A helical minibinder and its variants against YciE

The starting design is a 66-residue minibinder with two helices, and the calculation finds no reliable way to seat it on its target, the ferritin-like metal-binding protein YciE from Hyphomicrobiales. All structures and binding outcomes here are computed, and none comes from an experiment.

Target sequence: MTPSDQALSLFTTGLKNAHAMEKQALSILKPQASRIESYPDMKARIEQHISETEQQIQRLETIFDQVDESHSGFKDMILSVGGAMAALSHAAAGDEVLKDTFANYAFEHYEIAAYKSLIQIGDRLALGDASALLRQTLDEEERMAQWIDEHIGLVTDQYLVLQKADQQAKR

Starting binder sequence: NKAVKLLDVVFLLFMVVINLLMAGSVDDDSGARRELVEQAEAALREARRILREVEEEEAREDGDDQ

Here is the predicted structure of the unmutated complex.
């Protein structure tokens, strides 16, 4: 395999993984947003990010069409990951907002690393249109990660207040 | 190749971590925790399968001198 073939293979594998990640993110975020009762700023931000994630999926599909007309492995990956996240949609009970915040923070940072790597490879391959779309997504992920970083303390304090008042039903 | 396979392994291990984080936040009143653990186990099995492929490919490369 030539160096160019290796770089393209890494790029397309990374795109498939990113697409599966974004599908998984929707499966996580949508049930979270629907269940949030005591954290209206978090609910609104998650709803905004659901919309961003839907656009990110569309951008990935546009890029994938540009670099590879065969998408069979791509779709197979999505179906496999989607099954795991359906179980999560049924599982949300208890004090999930704080733990969801931890999971969302980790997820966003993994996505940031993934998109930075994809942009570097896309630039190396002279795929400027693809890299521009990926930069738009990276900017959205970085803003979401920063928002979570700025709010994790407030969510933690709110969680402690609600637990002290025995407010499980007010979620 | 090996780099691509190892990238898939990293992705699968991240999915293991995410599924286990979610399993820790579930009350387990409908079998949801079990399902999340089963999905994490499936991802881990696939990651191990890929790693065995890499090890076998490396052994073949060393064995070509035999």
């Amino acid at each position: 395999m030539t160096p160019s073939d290796q770089a393209l293979s890494l790029f397309t594998t990374g795109l498939k993984n990113a697409h599966a990640m974004e599908k998984q993110a929707l499966s996580i975020l949508k049930p979270q947003a629907s269940r949030i009762e005591s954290y209206p700023d978090m609910k609104a931000r998650i709803e905004q990010h659901i919309s961003e994630t839907e656009q990110q999926i569309q951008r990935l599909e546009t890029i994938f069409d540009q670099v590879d007309e065969s998408h069979s492995g791509f779709k197979d990956m999505i179906l496999s990951v989607g099954g795991a996240m359906a179980a999560l949609s049924h599982a949300a009970a208890g004090d999930e907002v704080l733990k969801d915040t931890f999971a969302n923070y980790a997820f966003e940072h993994y996505e940031i690393a993934a998109y930075k790597s994809l942009i570097q490879i896309g630039d190396r391959l002279a795929l400027g249109d693809a890299s521009a779309l990926l930069r738009q997504t990276l900017d959205e992920e970085e803003r979401m990660a920063q928002w979570i970083d700025e709010h994790i303390g407030l969510v933690t304090d709110q969680y402690l207040v609600l637990q002290k008042a025995d407010q499980q039903a007010k979620r | 190749n090996k780099a691509v396979k190892l990238l898939d392994v990293v992705f699968l291990l991240f999915m293991v971590v995410i599924n286990l984080l979610m399993a820790g936040s579930v009350d387990d009143d409908s079998g949801a925790r079990r399902e999340l653990v089963e999905q994490a186990e499936a991802a881990l099995r696939e990651a191990r399968r890929i790693l065995r492929e890499v090890e076998e490919e490396e052994a073949r490369e060393d064995g070509d001198d035999q």

Each round mutates the incumbent, the best binder so far, and its mutations carry forward only if the variant takes that place.

Round 1 changes A to V at position 3, S to T at position 25 and L to K at position 36, none with known contacts. The calculation disfavors the variant. It too lacks a settled pose, so contacts cannot explain why.

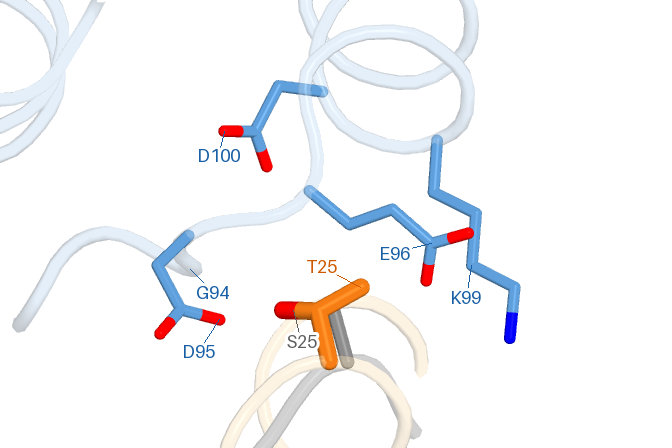
S to T at position 25 is shown with target D95, E96 and D100, with the old side chain gray, the new one orange and target residues blue. Each close-up shows one of several predicted models, with close polar atoms joined by dashes; the text follows the consensus of the predictions, so the two can differ.

Round 2 tries L to I at position 7, L to F at position 21 and M to E at position 22 on the same unplaced design. Predicted binding is about the same, and the start remains the incumbent. No dependable pose emerges.

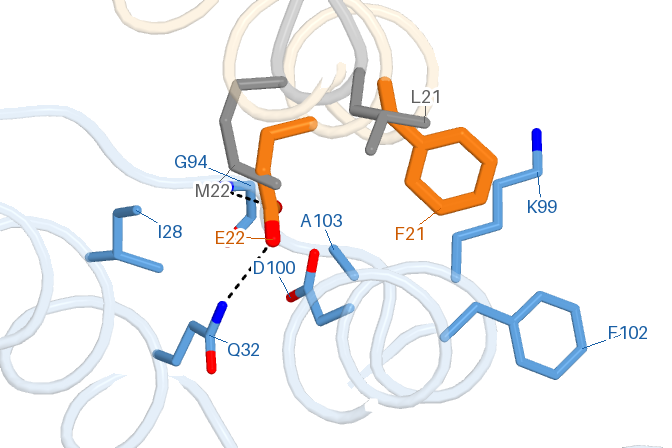
L to F at position 21 and M to E at position 22 appear with target I28, K99 and A103.

Round 3 changes V to A at position 4 and L to F at position 36, again without prior contacts. The pair is strongly favored by the calculation and becomes the incumbent. The binder now has a defined pose, with its A4 grazing target S9, L10 and T13 and its F36 against the target loop at A92 and A93. The smaller alanine may let the first helix settle closer, but neither mutation is tested alone.

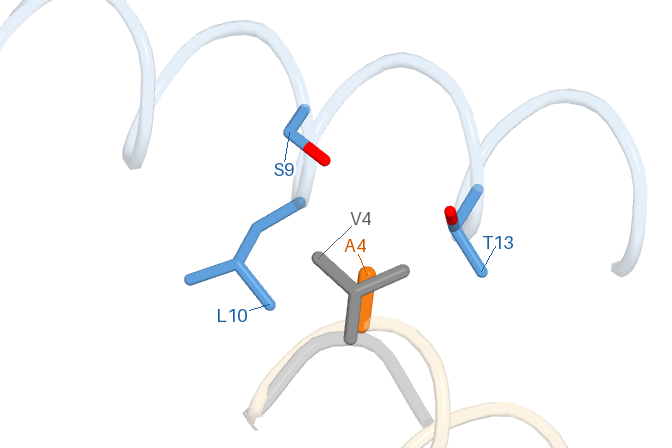
V to A at position 4 is shown with target S9, L10 and T13.

Round 4 changes E to K at position 35, where the second helix rests on target A92. Predicted binding hardly moves, and the glutamate stays. Lysine reaches target H90 as well as A92, and the position seems indifferent to the sign of its charge.

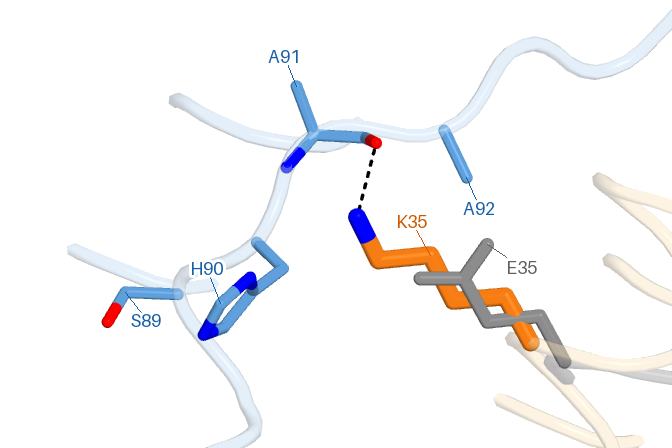
E to K at position 35 appears with target H90 and A92.

Round 5 combines D to Y at position 8, I to M at position 18 and M to V at position 22. Binder D8 hydrogen-bonds to target N17 and touches A84, binder I18 meets target F107, and binder M22 covers target I28 and A103. The set is predicted to weaken binding. Tyrosine bonds to the target A84 backbone instead, methionine adds target A103, and valine only skims target I28 and G94. The lost bond and thinner packing are both plausible causes.

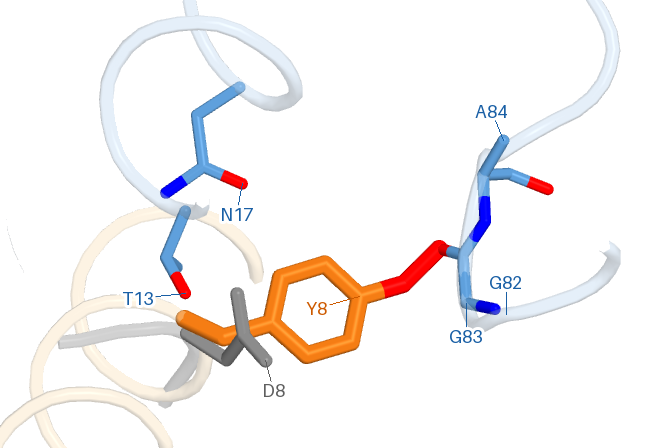
D to Y at position 8 is shown with target N17 and A84.

Round 6 changes A to Y at position 32 and F to H at position 36. The alanine brushes target A92 and A93, while the phenylalanine lies against both. The calculation disfavors the pair. Tyrosine meets target A93 and histidine keeps only A92, perhaps making a poorer nonpolar cover for this loop.

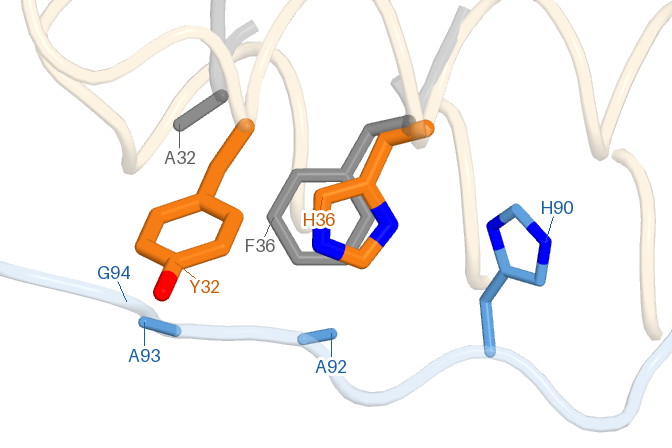
A to Y at position 32 and F to H at position 36 appear with target A92 and A93.

Round 7 brings L to A at position 7, D to K at position 8 and D to I at position 27. The old residues respectively contact target L10 and T13, bond to target N17, and form a salt bridge with target K170. Binding is predicted to weaken. Alanine and lysine make only glancing contacts, and isoleucine touches the target loops without a salt bridge. Any of these losses could matter.

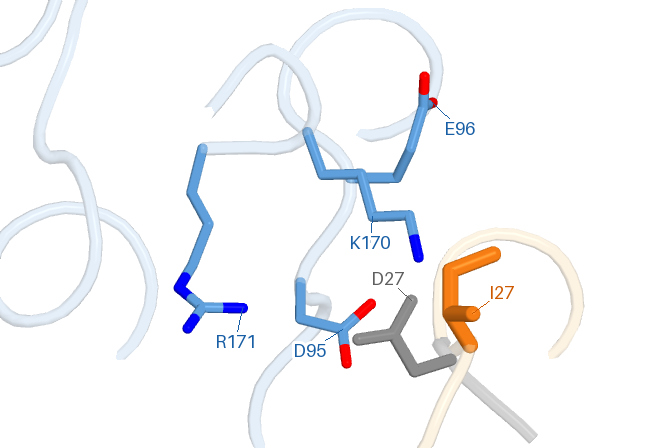
D to I at position 27 is shown with target D95, E96 and K170.

Round 8 makes N to Y at position 1, D to E at position 8 and F to G at position 36. The asparagine grazes target M1 and S9, the aspartate bonds to target N17, and the phenylalanine covers target A92 and A93. This variant is disfavored by the calculation. Glutamate bonds to the target A84 backbone instead, and glycine gives up most of the loop contact and may loosen its helix.

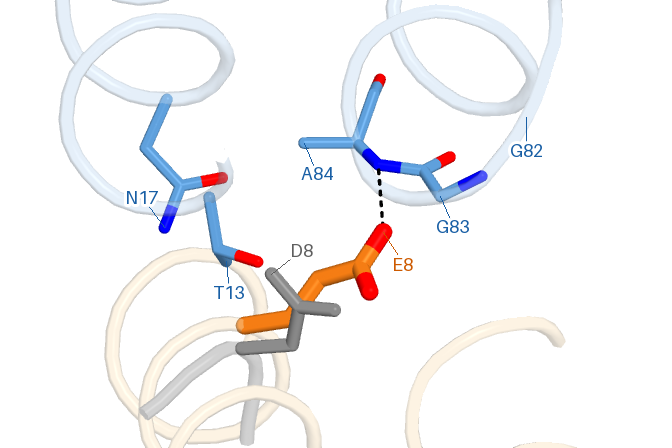
D to E at position 8 appears with target N17 and A84.

Round 9 changes A to H at position 4, F to L at position 14 and S to H at position 25. Binder A4 lies near target L10, binder F14 meets target A106, F107 and Y110, and binder S25 hydrogen-bonds to target D95, E96 and D100. Predicted binding weakens sharply. No reliable pose survives, possibly because histidine is too bulky for one or both small sites.

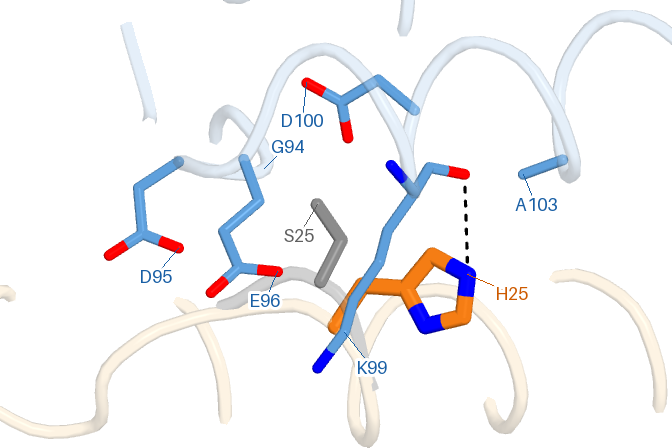
S to H at position 25 is shown with target D95, E96 and D100.

Round 10 changes only L to E at position 21, which sits against target A103. The calculation strongly disfavors it. Glutamate gains a salt bridge to target K99 but approaches target D100, and binder S25 loses its side-chain bonds to the target backbone. The new ion pair probably cannot repay the cost of placing an acid at a nonpolar contact beside another acid.

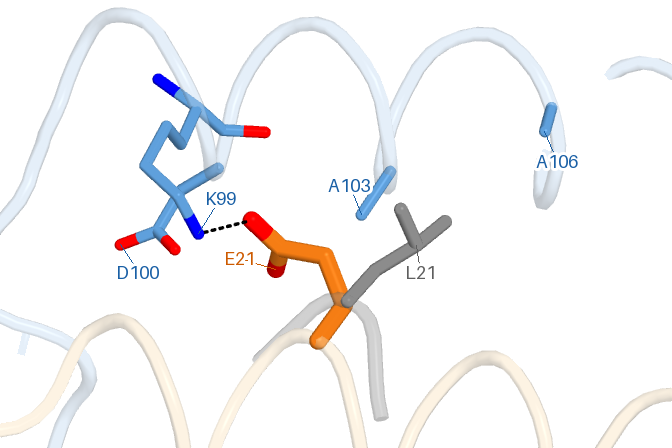
L to E at position 21 appears with target K99, D100 and A103.

Round 11 tries A to I at position 3, D to H at position 8 and F to K at position 14. The old residues respectively skim target L10, bond to N17, and cover A106, F107 and Y110. The set is predicted to weaken binding greatly. Isoleucine packs against target L10 and histidine keeps the bond, while lysine bonds to target Q24 and leaves A106 and F107. Lost aromatic packing is a likely contributor.

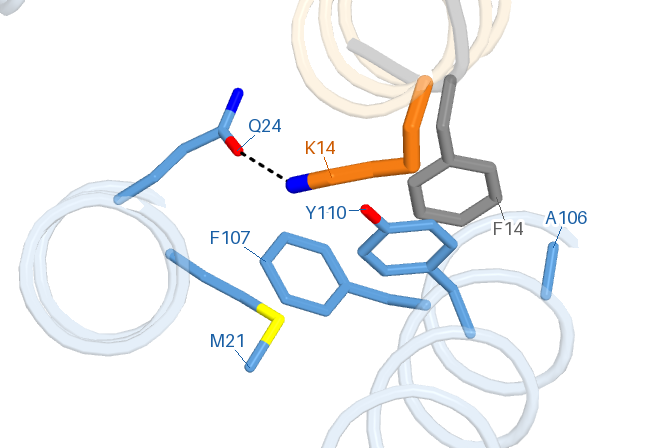
F to K at position 14 is shown with target Q24, F107 and Y110.

Round 12 combines L to N at position 7, D to H at position 8 and E to L at position 35, whose target partners include L10, N17 and A92 respectively. The calculation disfavors the combination. Histidine retains the bond and leucine shifts to target H90, but asparagine scarcely reaches target L10, suggesting a cost in nonpolar contact.

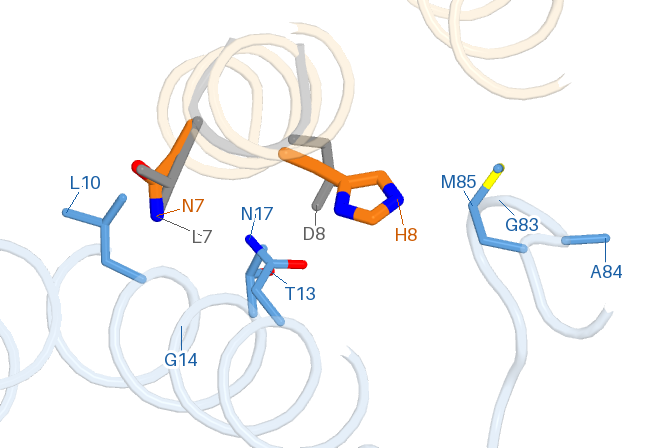
L to N at position 7 and D to H at position 8 appear with target L10, T13 and N17.

Round 13 changes D to N at position 8, the partner of target N17 and A84. Predicted binding is essentially level, so the aspartate stays. Asparagine keeps the hydrogen bond, which implies that the charge is dispensable.

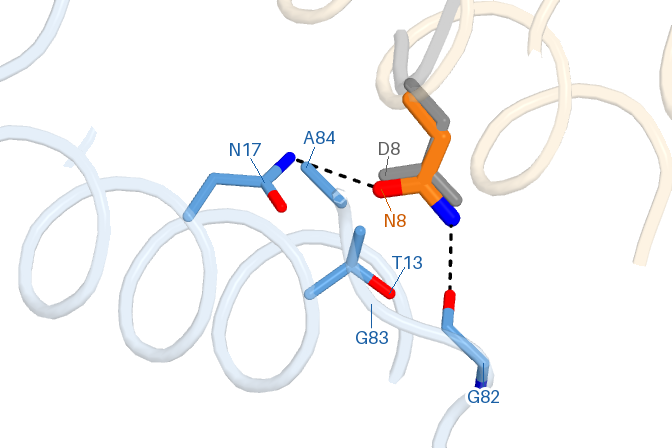
D to N at position 8 is shown with target N17 and A84.

Round 14 makes M to Y at position 22, S to A at position 25 and F to L at position 36. The methionine touches target I28 and A103, the serine bonds to target D95, E96 and D100, and the phenylalanine covers target A92 and A93. The variant is predicted to strengthen binding and becomes the incumbent. Tyrosine adds contact with target F107 and a hydrogen bond to N104. Alanine keeps the backbone-to-backbone bonds and rests on target K99 and D100, while leucine preserves the loop contacts. The tyrosine's reach may explain the gain, though it is not isolated.

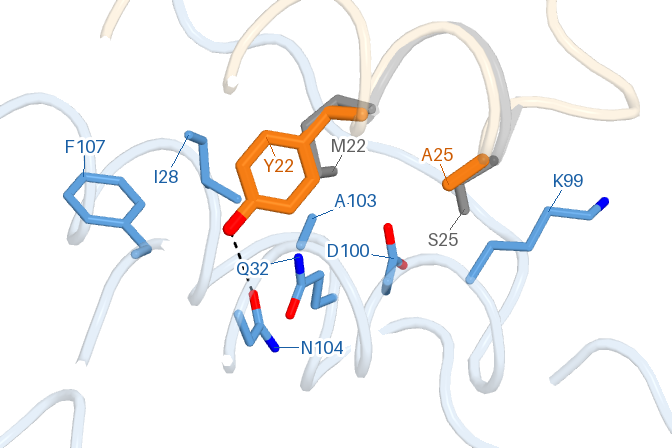
M to Y at position 22 and S to A at position 25 appear with target I28, D100, N104 and F107.

Round 15 changes L to E at position 21, against target A103, and L to Y at position 36, against target A92 and A93. The pair is disfavored by the calculation. Glutamate still touches target A103, while tyrosine bonds to the target A92 backbone but leaves A93. As in round 10, an acid seems ill suited to position 21.

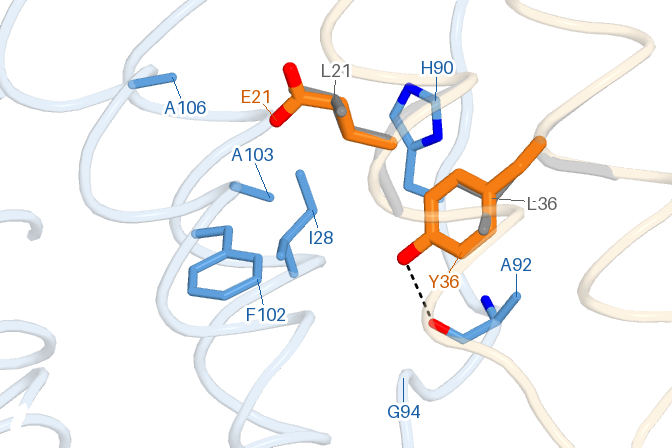
L to E at position 21 and L to Y at position 36 are shown with target A92 and A103.

Round 16 pairs Y to I at position 22, which contacts target I28, A103, N104 and F107, with L to Y at position 36, on target A92 and A93. Predicted binding weakens. Isoleucine loses target N104 and F107, and the new tyrosine again bonds to target A92 and leaves A93. Either mutation could be responsible.

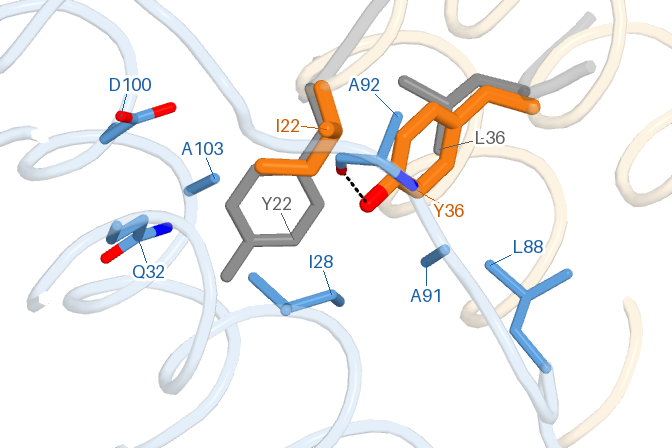
Y to I at position 22 and L to Y at position 36 appear with target I28, A92 and A103.

Round 17 changes V to N at position 10, which only brushes target Y110. The calculation favors the mutation, and it is kept. Asparagine hydrogen-bonds to that tyrosine, probably turning a marginal contact into a useful polar one.

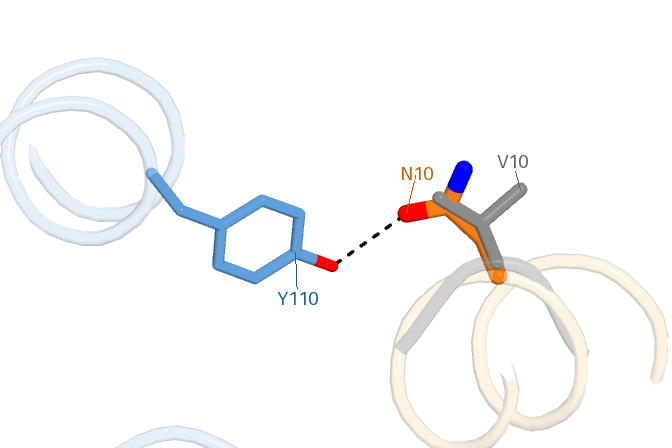
V to N at position 10 is shown with target Y110.

The best design overall carries the mutations of rounds 3, 14 and 17, with position 36 back at leucine. It has a confidently modelled interface and is predicted to bind far better than the start.

Final binder sequence: NKAAKLLDVNFLLFMVVINLLYAGAVDDDSGARRELVEQAEAALREARRILREVEEEEAREDGDDQ

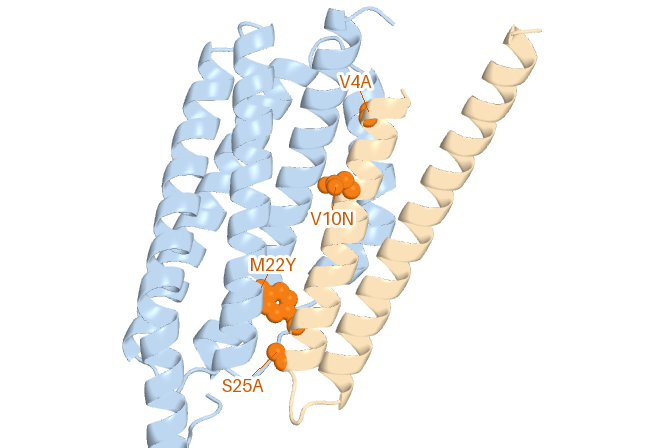
The final complex shows the target in pale blue and the binder in pale orange, with side chains that differ from the start as orange spheres.

The predictions favor a largely nonpolar face on the binder's first helix. Binder L7 lies on target L10 and T13, binder F11 on target A20, M21 and M85, and binder F14, I18 and L21 along target A103, F107 and Y110. Tyrosine at binder position 22 combines packing with a bond to target N104. Short polar side chains suit binder positions 8 and 10, which bond to target N17 and Y110.

Alanine appears to suit binder positions 4 and 25, the latter pairing its backbone with target D95 and E96. An acid at binder position 27 meets target K170, and leucine or phenylalanine at position 36 covers target A92 and A93.

The clearest thing to avoid is glutamate at binder position 21. On the weaker evidence of combined mutations, the predictions also disfavor bulk at 4 or 25, small or polar residues at 7, loss of the ring at 14, valine or isoleucine at 22, and glycine or polar side chains at 36.